Researcher: The target is a ParB/Sulfiredoxin domain-containing protein from Candidatus Shapirobacteria: MTERMVKLDKNVIFPTGYPRKESSINVGRVTRLEDLSLWDIMVDDIDGLLFVFEGNHRVGRALELAEGQEIPLDVERVSFQRKAEILAFQDKMANNGIRNYPDFIQRMQQLRKEK

The starting antibody Fv is: VH: QVQLVQSGAEVKKPGSSVKVSCKASGYTFTDHSINWVRQAPGQGLEWMGRIIIVTGKADYNGKFKGRVTITADKSTSTAYMELSSLRSEDTAVYYCARPEGRISGFAYWGQGTLVTVSS VL: DIVMTQTPLSLPVTPGEPASISCRSSKSLDYYDDHIFLYWYLQKPGQSPQLLIYQVSNRYSGVPDRFSGSGSGTDFTLKISRVEAEDVGVYYCAQKSLSRITFGGGTKVEIK

Where do they meet?

Modeller: Every structure and binding outcome here is computed, not measured. Numbering runs sequentially along each chain; binder residues carry VH or VL, and unlabelled residues are the target's. CDR-L1 lies along Arg20, Ser23 and the stretch from Phe53 to Arg58. VH Arg102 reaches Asp44 and Glu76, while VH Arg50 and VL Lys96 meet Trp39 and Asp40.

Researcher: VL His35 touches Phe53 and hydrogen-bonds to Glu54. VL H35R would impair recognition. True?

Modeller: Not true; predicted recognition improves, and this becomes the parent sequence. The arginine bonds to the Phe53 backbone and forms a salt bridge with Glu54, either of which may help.

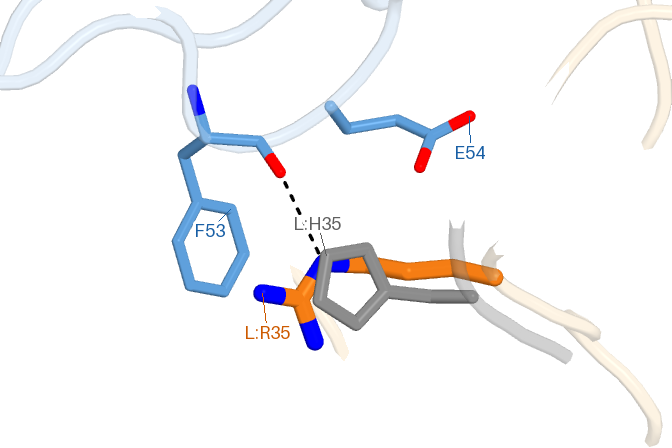
VL H35R beside Phe53 and Glu54, with the old side chain gray, the new orange and target residues blue. Each close-up shows one of several predicted models, with close polar atoms joined by dashes; some don't hold up in repeat predictions, and the text doesn't count them.

Researcher: VL Tyr32 bonds to Ser23 and His57 and rests against Asn26, Val27 and Arg58. How does VL Y32L affect recognition?

Modeller: Predicted recognition suffers badly. No reliable pose emerges, though this version of the loop may depend on the ring's packing.

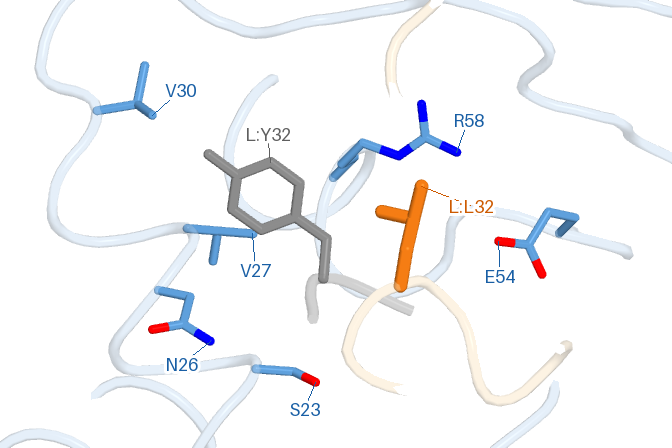
VL Y32L overlaid on the earlier pose, near Ser23, Asn26, Val27 and Arg58.

Researcher: VL Asp33 pairs with Arg58 and bonds to the Asn56 and His57 backbones. Does VL D33S raise, lower or preserve binding?

Modeller: It sharply lowers predicted binding. Serine keeps only a backbone bond to Arg20, probably lacking the charge and reach for the rest.

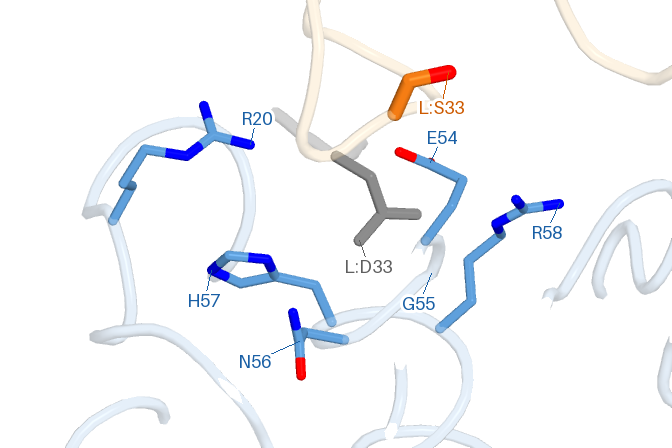
VL D33S with Arg20, Asn56, His57 and Arg58.

Researcher: VH Arg102 forms salt bridges with Asp44 and Glu76, and VL Asp34 with Arg20. Does VH R102W/VL D34Y cost us anything?

Modeller: Yes, a great deal of predicted binding, and the binder cannot be placed confidently. Removing charge pairs is a plausible cause, but the swaps cannot be judged separately.

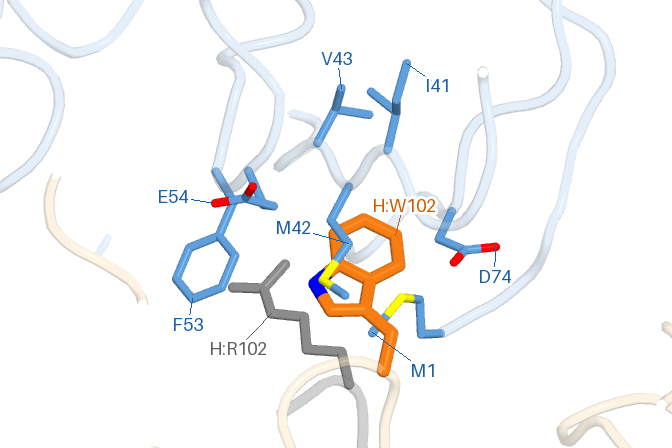
VH R102W overlaid on the earlier pose, near Met1, Met42 and Phe53.

Researcher: VH Val54 grazes Glu3, and VL Ser97 grazes Trp39. Is VH V54Y/VL S97V an improvement?

Modeller: No, it is predicted to be a large step backward. Added bulk may be responsible, but there is no dependable pose to show it.

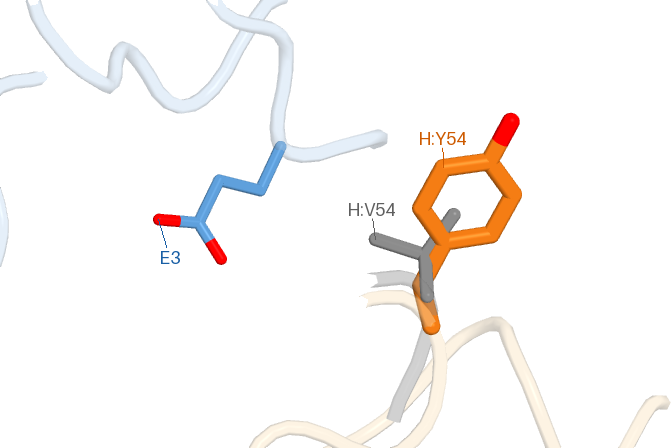
VH V54Y beside Glu3.

Researcher: VL Asp30 makes a salt bridge and a backbone bond with Arg20. VL D30S would impair recognition. True?

Modeller: True, predicted recognition is impaired. Serine makes backbone bonds to Arg20 and Ser23, which apparently cannot replace the charge pair.

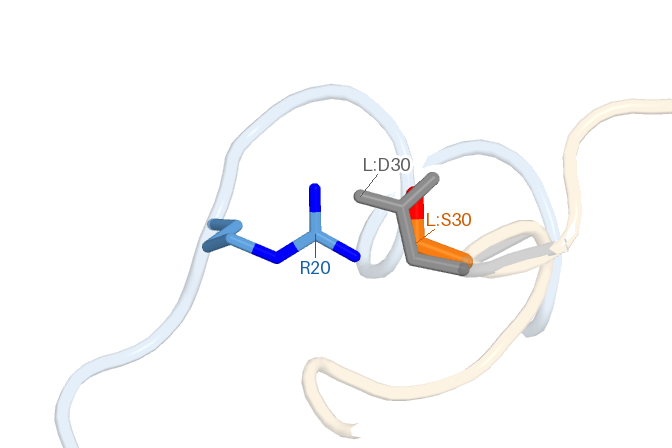
VL D30S beside Arg20.

Researcher: VH Ile52 touches Glu3, while VL Lys96 lies against Trp39 and pairs with Asp40. Can you help me understand VH I52S/VL K96R?

Modeller: Predicted recognition improves, making this mutant the parent sequence. VL Arg96 keeps the salt bridge and adds a backbone bond to Trp39. VH Ser52 only brushes Glu3, which now pairs with VH Lys57. Either swap could account for the gain.

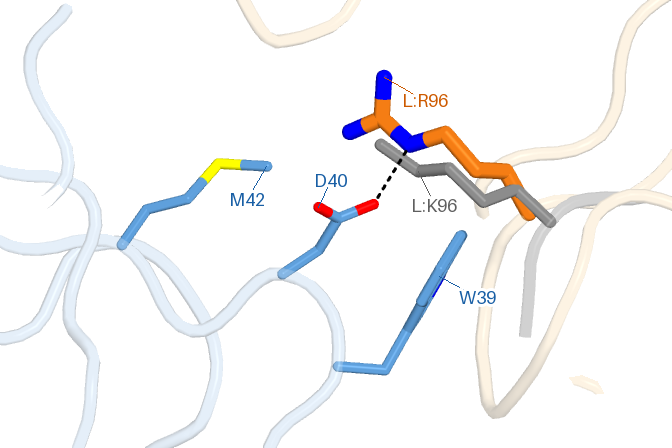
VL K96R with Trp39, Asp40 and Met42.

Researcher: VL Tyr32 still lies against Asn26, Val27 and Arg58. VL Arg35 touches Phe53 and Glu54, near the like-charged Arg82. Does VL Y32L/R35N raise, lower or preserve binding?

Modeller: It raises predicted binding, and both swaps enter the parent sequence. The pose shifts: VL Leu32 only skims Arg20 and Ser23, VL Asn35 bonds to Glu54 and the Phe53 backbone, and VH Asp31 and VH Ser52 gain bonds to Glu3. A neutral amide may avoid repulsion from Arg82, and the new pose may explain why leucine is now tolerated.

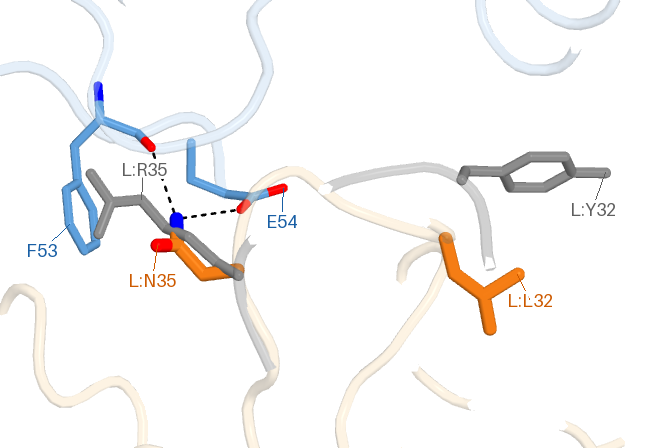
VL Y32L/R35N near Phe53 and Glu54, with the old binder overlaid on the new pose.

Researcher: Given that light contact from VL Leu32, does reverting with VL L32Y cost anything?

Modeller: Yes, predicted binding drops. Tyrosine makes backbone bonds to Arg20 and Ser23 and touches Glu22 and Asn26, but VL Tyr31 leaves Arg20 and VL Asp33 stops packing against Glu54. The preferred residue here seems to depend on its surroundings.

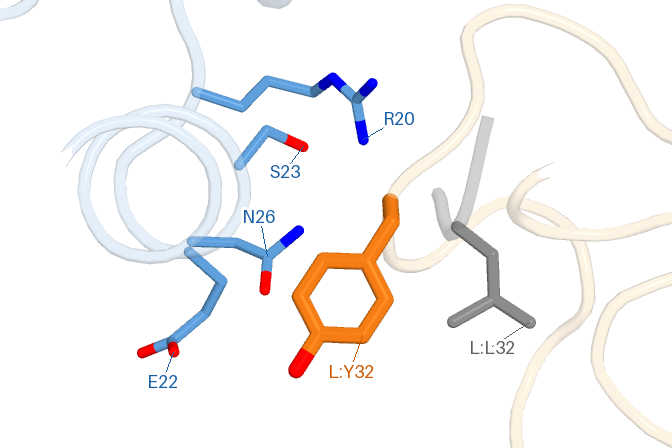
VL L32Y with Arg20, Glu22, Ser23 and Asn26.

Researcher: VH Ile51 hardly reaches Trp39. Is VH I51L an improvement over the parent sequence?

Modeller: No, predicted binding is far worse. Leucine's contact is just as faint, so the contacts don't explain it.

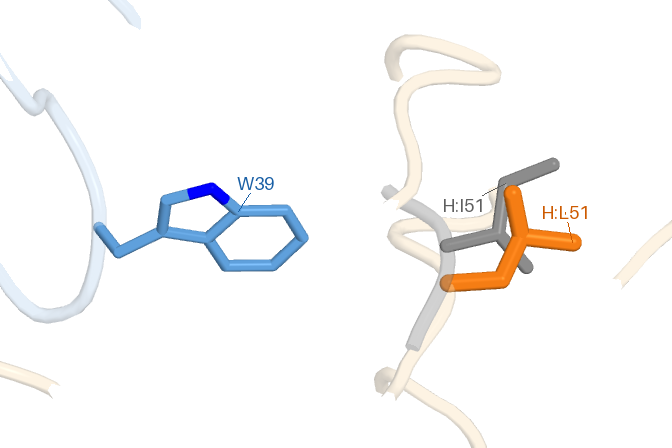
VH I51L beside Trp39.

Researcher: VL Asp33 contacts Arg20 and Glu54, and VL Asn35 bonds to Phe53 and Glu54. VL D33T/N35G would impair recognition. True?

Modeller: True, and severely, in the prediction. Threonine still touches Glu54 and glycine scarcely does, but both positions lose their hydrogen bonds. Glycine may also loosen the loop, though neither swap is isolated.

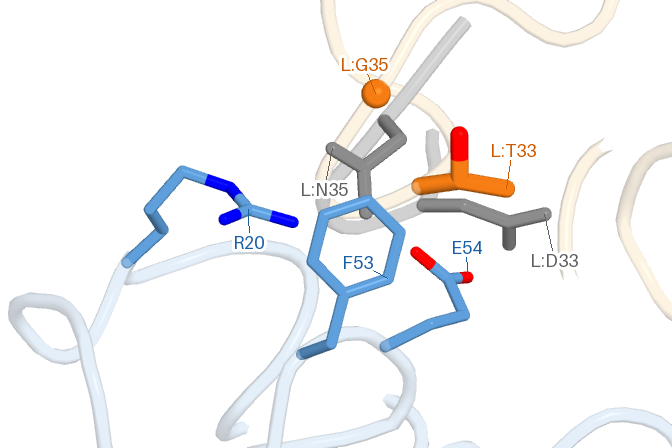
VL D33T/N35G with Arg20, Phe53 and Glu54.

Researcher: VH Asp59 sits against Trp39. What does VH D59I do to recognition?

Modeller: Modelled recognition suffers greatly. Isoleucine still meets Trp39, so a greasier neighbour for that ring is not enough. The lost backbone bond between VH Asp31 and Glu3 may contribute.

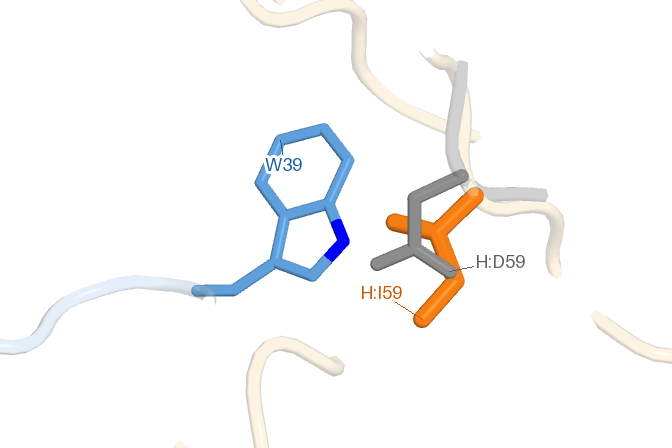
VH D59I beside Trp39.

Researcher: Consider VL L32E, where leucine skims Arg20 and Ser23. Does binding rise, fall or hold?

Modeller: Predicted binding falls. Glutamate pairs with Arg58 and bonds to the backbone from Asn56 to Arg58, but sits near the negative Glu54, and VL Asp34 loses its backbone bond there. Those costs may outweigh the added contacts.

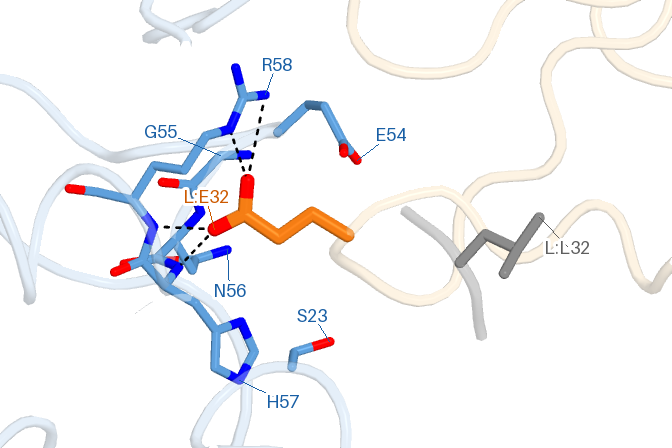
VL L32E near Ser23, Glu54 and Arg58, with the old binder overlaid on the new pose.

Researcher: VL Phe37 lies against Met42, Phe53 and Glu54, and VL Arg96 pairs with Asp40. Does VL F37Y/R96K cost us anything?

Modeller: No, predicted binding holds about level, and the parent sequence stays. Tyrosine trades the Phe53 contact for a hydrogen bond to Glu54, while lysine keeps the salt bridge. Both seem to preserve the essential chemistry.

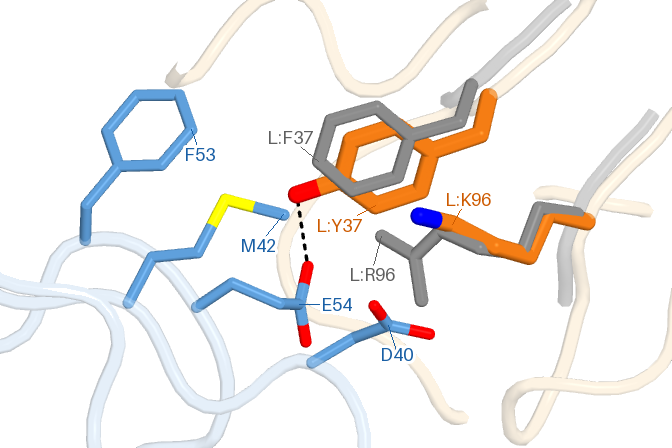
VL F37Y/R96K with Asp40, Met42, Phe53 and Glu54.

Researcher: VH Ile51 brushes Trp39, while VH Ser52 touches it and bonds to Glu3. Is VH I51V/S52L an improvement?

Modeller: No, it is a large predicted setback. Valine makes no lasting contact, and leucine only grazes Glu3 and Trp39. VH Asp31 and VH Val54 also lose Glu3, suggesting that the pair unseats this edge of the interface.

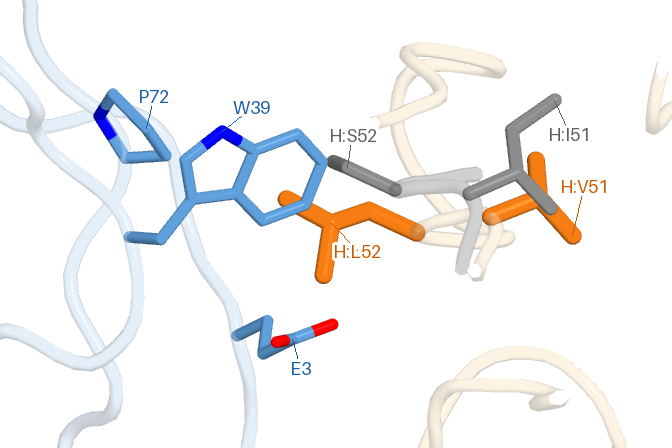
VH I51V/S52L with Glu3, Trp39 and Pro72.

Researcher: VL Asp34 pairs with Arg20 and bonds to Glu54, Gly55 and Asn56. VL D34S would impair recognition. True?

Modeller: True, predicted recognition is much weaker. Serine has no stable contact with the target, and VL Asn35 loses its backbone bond to Glu54. The carboxylate probably anchors the loop.

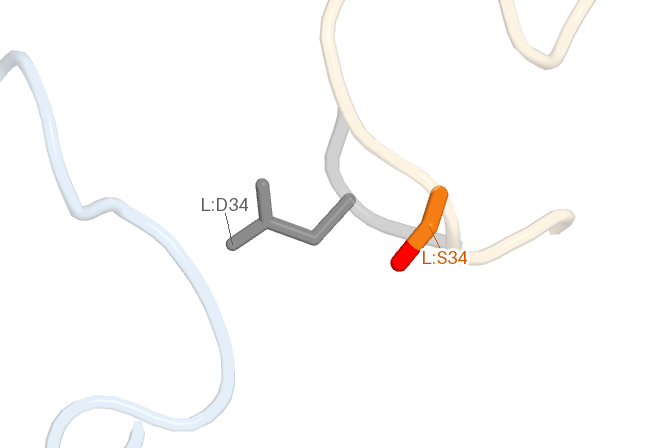
VL D34S, with the old binder overlaid on the new pose and no target residue close enough to draw.

Researcher: VH Thr55 touches Pro72, and VL Ser99 bonds to Ser37. How does recognition respond to VH T55L/VL S99A?

Modeller: It is predicted to suffer heavily. Leucine meets Glu3 instead of Pro72, and alanine touches Trp39 but has no hydroxyl for Ser37. Either loss could matter.

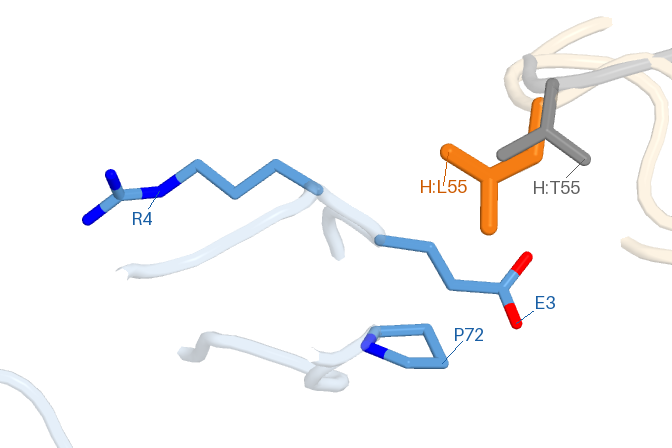
VH T55L near Glu3, Arg4 and Pro72, with the old binder overlaid on the new pose.

Researcher: Which design is best overall?

Modeller: The mutant carrying VH I52S and VL Y32L/H35N/K96R, predicted to bind far better than the start, with a confidently modelled interface: VH: QVQLVQSGAEVKKPGSSVKVSCKASGYTFTDHSINWVRQAPGQGLEWMGRISIVTGKADYNGKFKGRVTITADKSTSTAYMELSSLRSEDTAVYYCARPEGRISGFAYWGQGTLVTVSS VL: DIVMTQTPLSLPVTPGEPASISCRSSKSLDYLDDNIFLYWYLQKPGQSPQLLIYQVSNRYSGVPDRFSGSGSGTDFTLKISRVEAEDVGVYYCAQRSLSRITFGGGTKVEIK

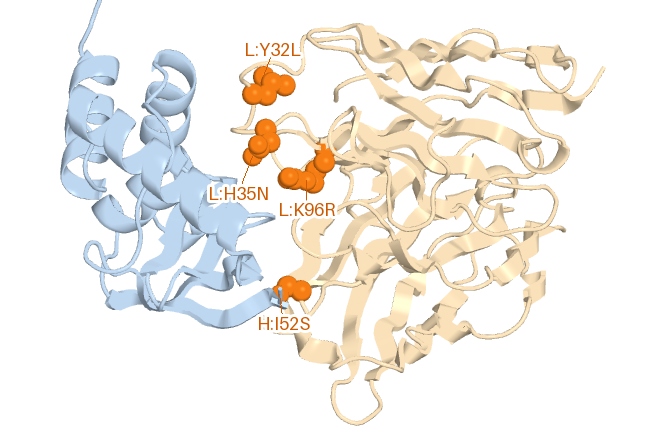
The final complex, with the target pale blue, the binder pale orange and side chains that differ from the start as orange spheres.

Researcher: What does this target want from a binder?

Modeller: The predictions favor a polar CDR-L1 against Arg20 and the Phe53 to Asn56 stretch: aspartates at VL 33 and 34, and a hydrogen-bonding residue at VL 35, best as asparagine alongside VL Leu32. Aspartate also beats serine at VL 30 in the earlier pose.

Elsewhere, the favored design meets Asp40 with positive charges at VH 50 and VL 96, and Asp44 and Glu76 with VH Arg102. It keeps an aromatic ring at VL 37 and small hydroxyl side chains at VH 52, VH 55 and VL 99, though the evidence for these comes only from contacts and paired swaps.

The predictions argue against trimming the CDR-L1 aspartates to serine, adding hydrophobic bulk to CDR-H2, or disturbing VH Ile51. Extra contacts alone do not ensure better predicted binding, and a swap's effect can reverse when its neighbours change.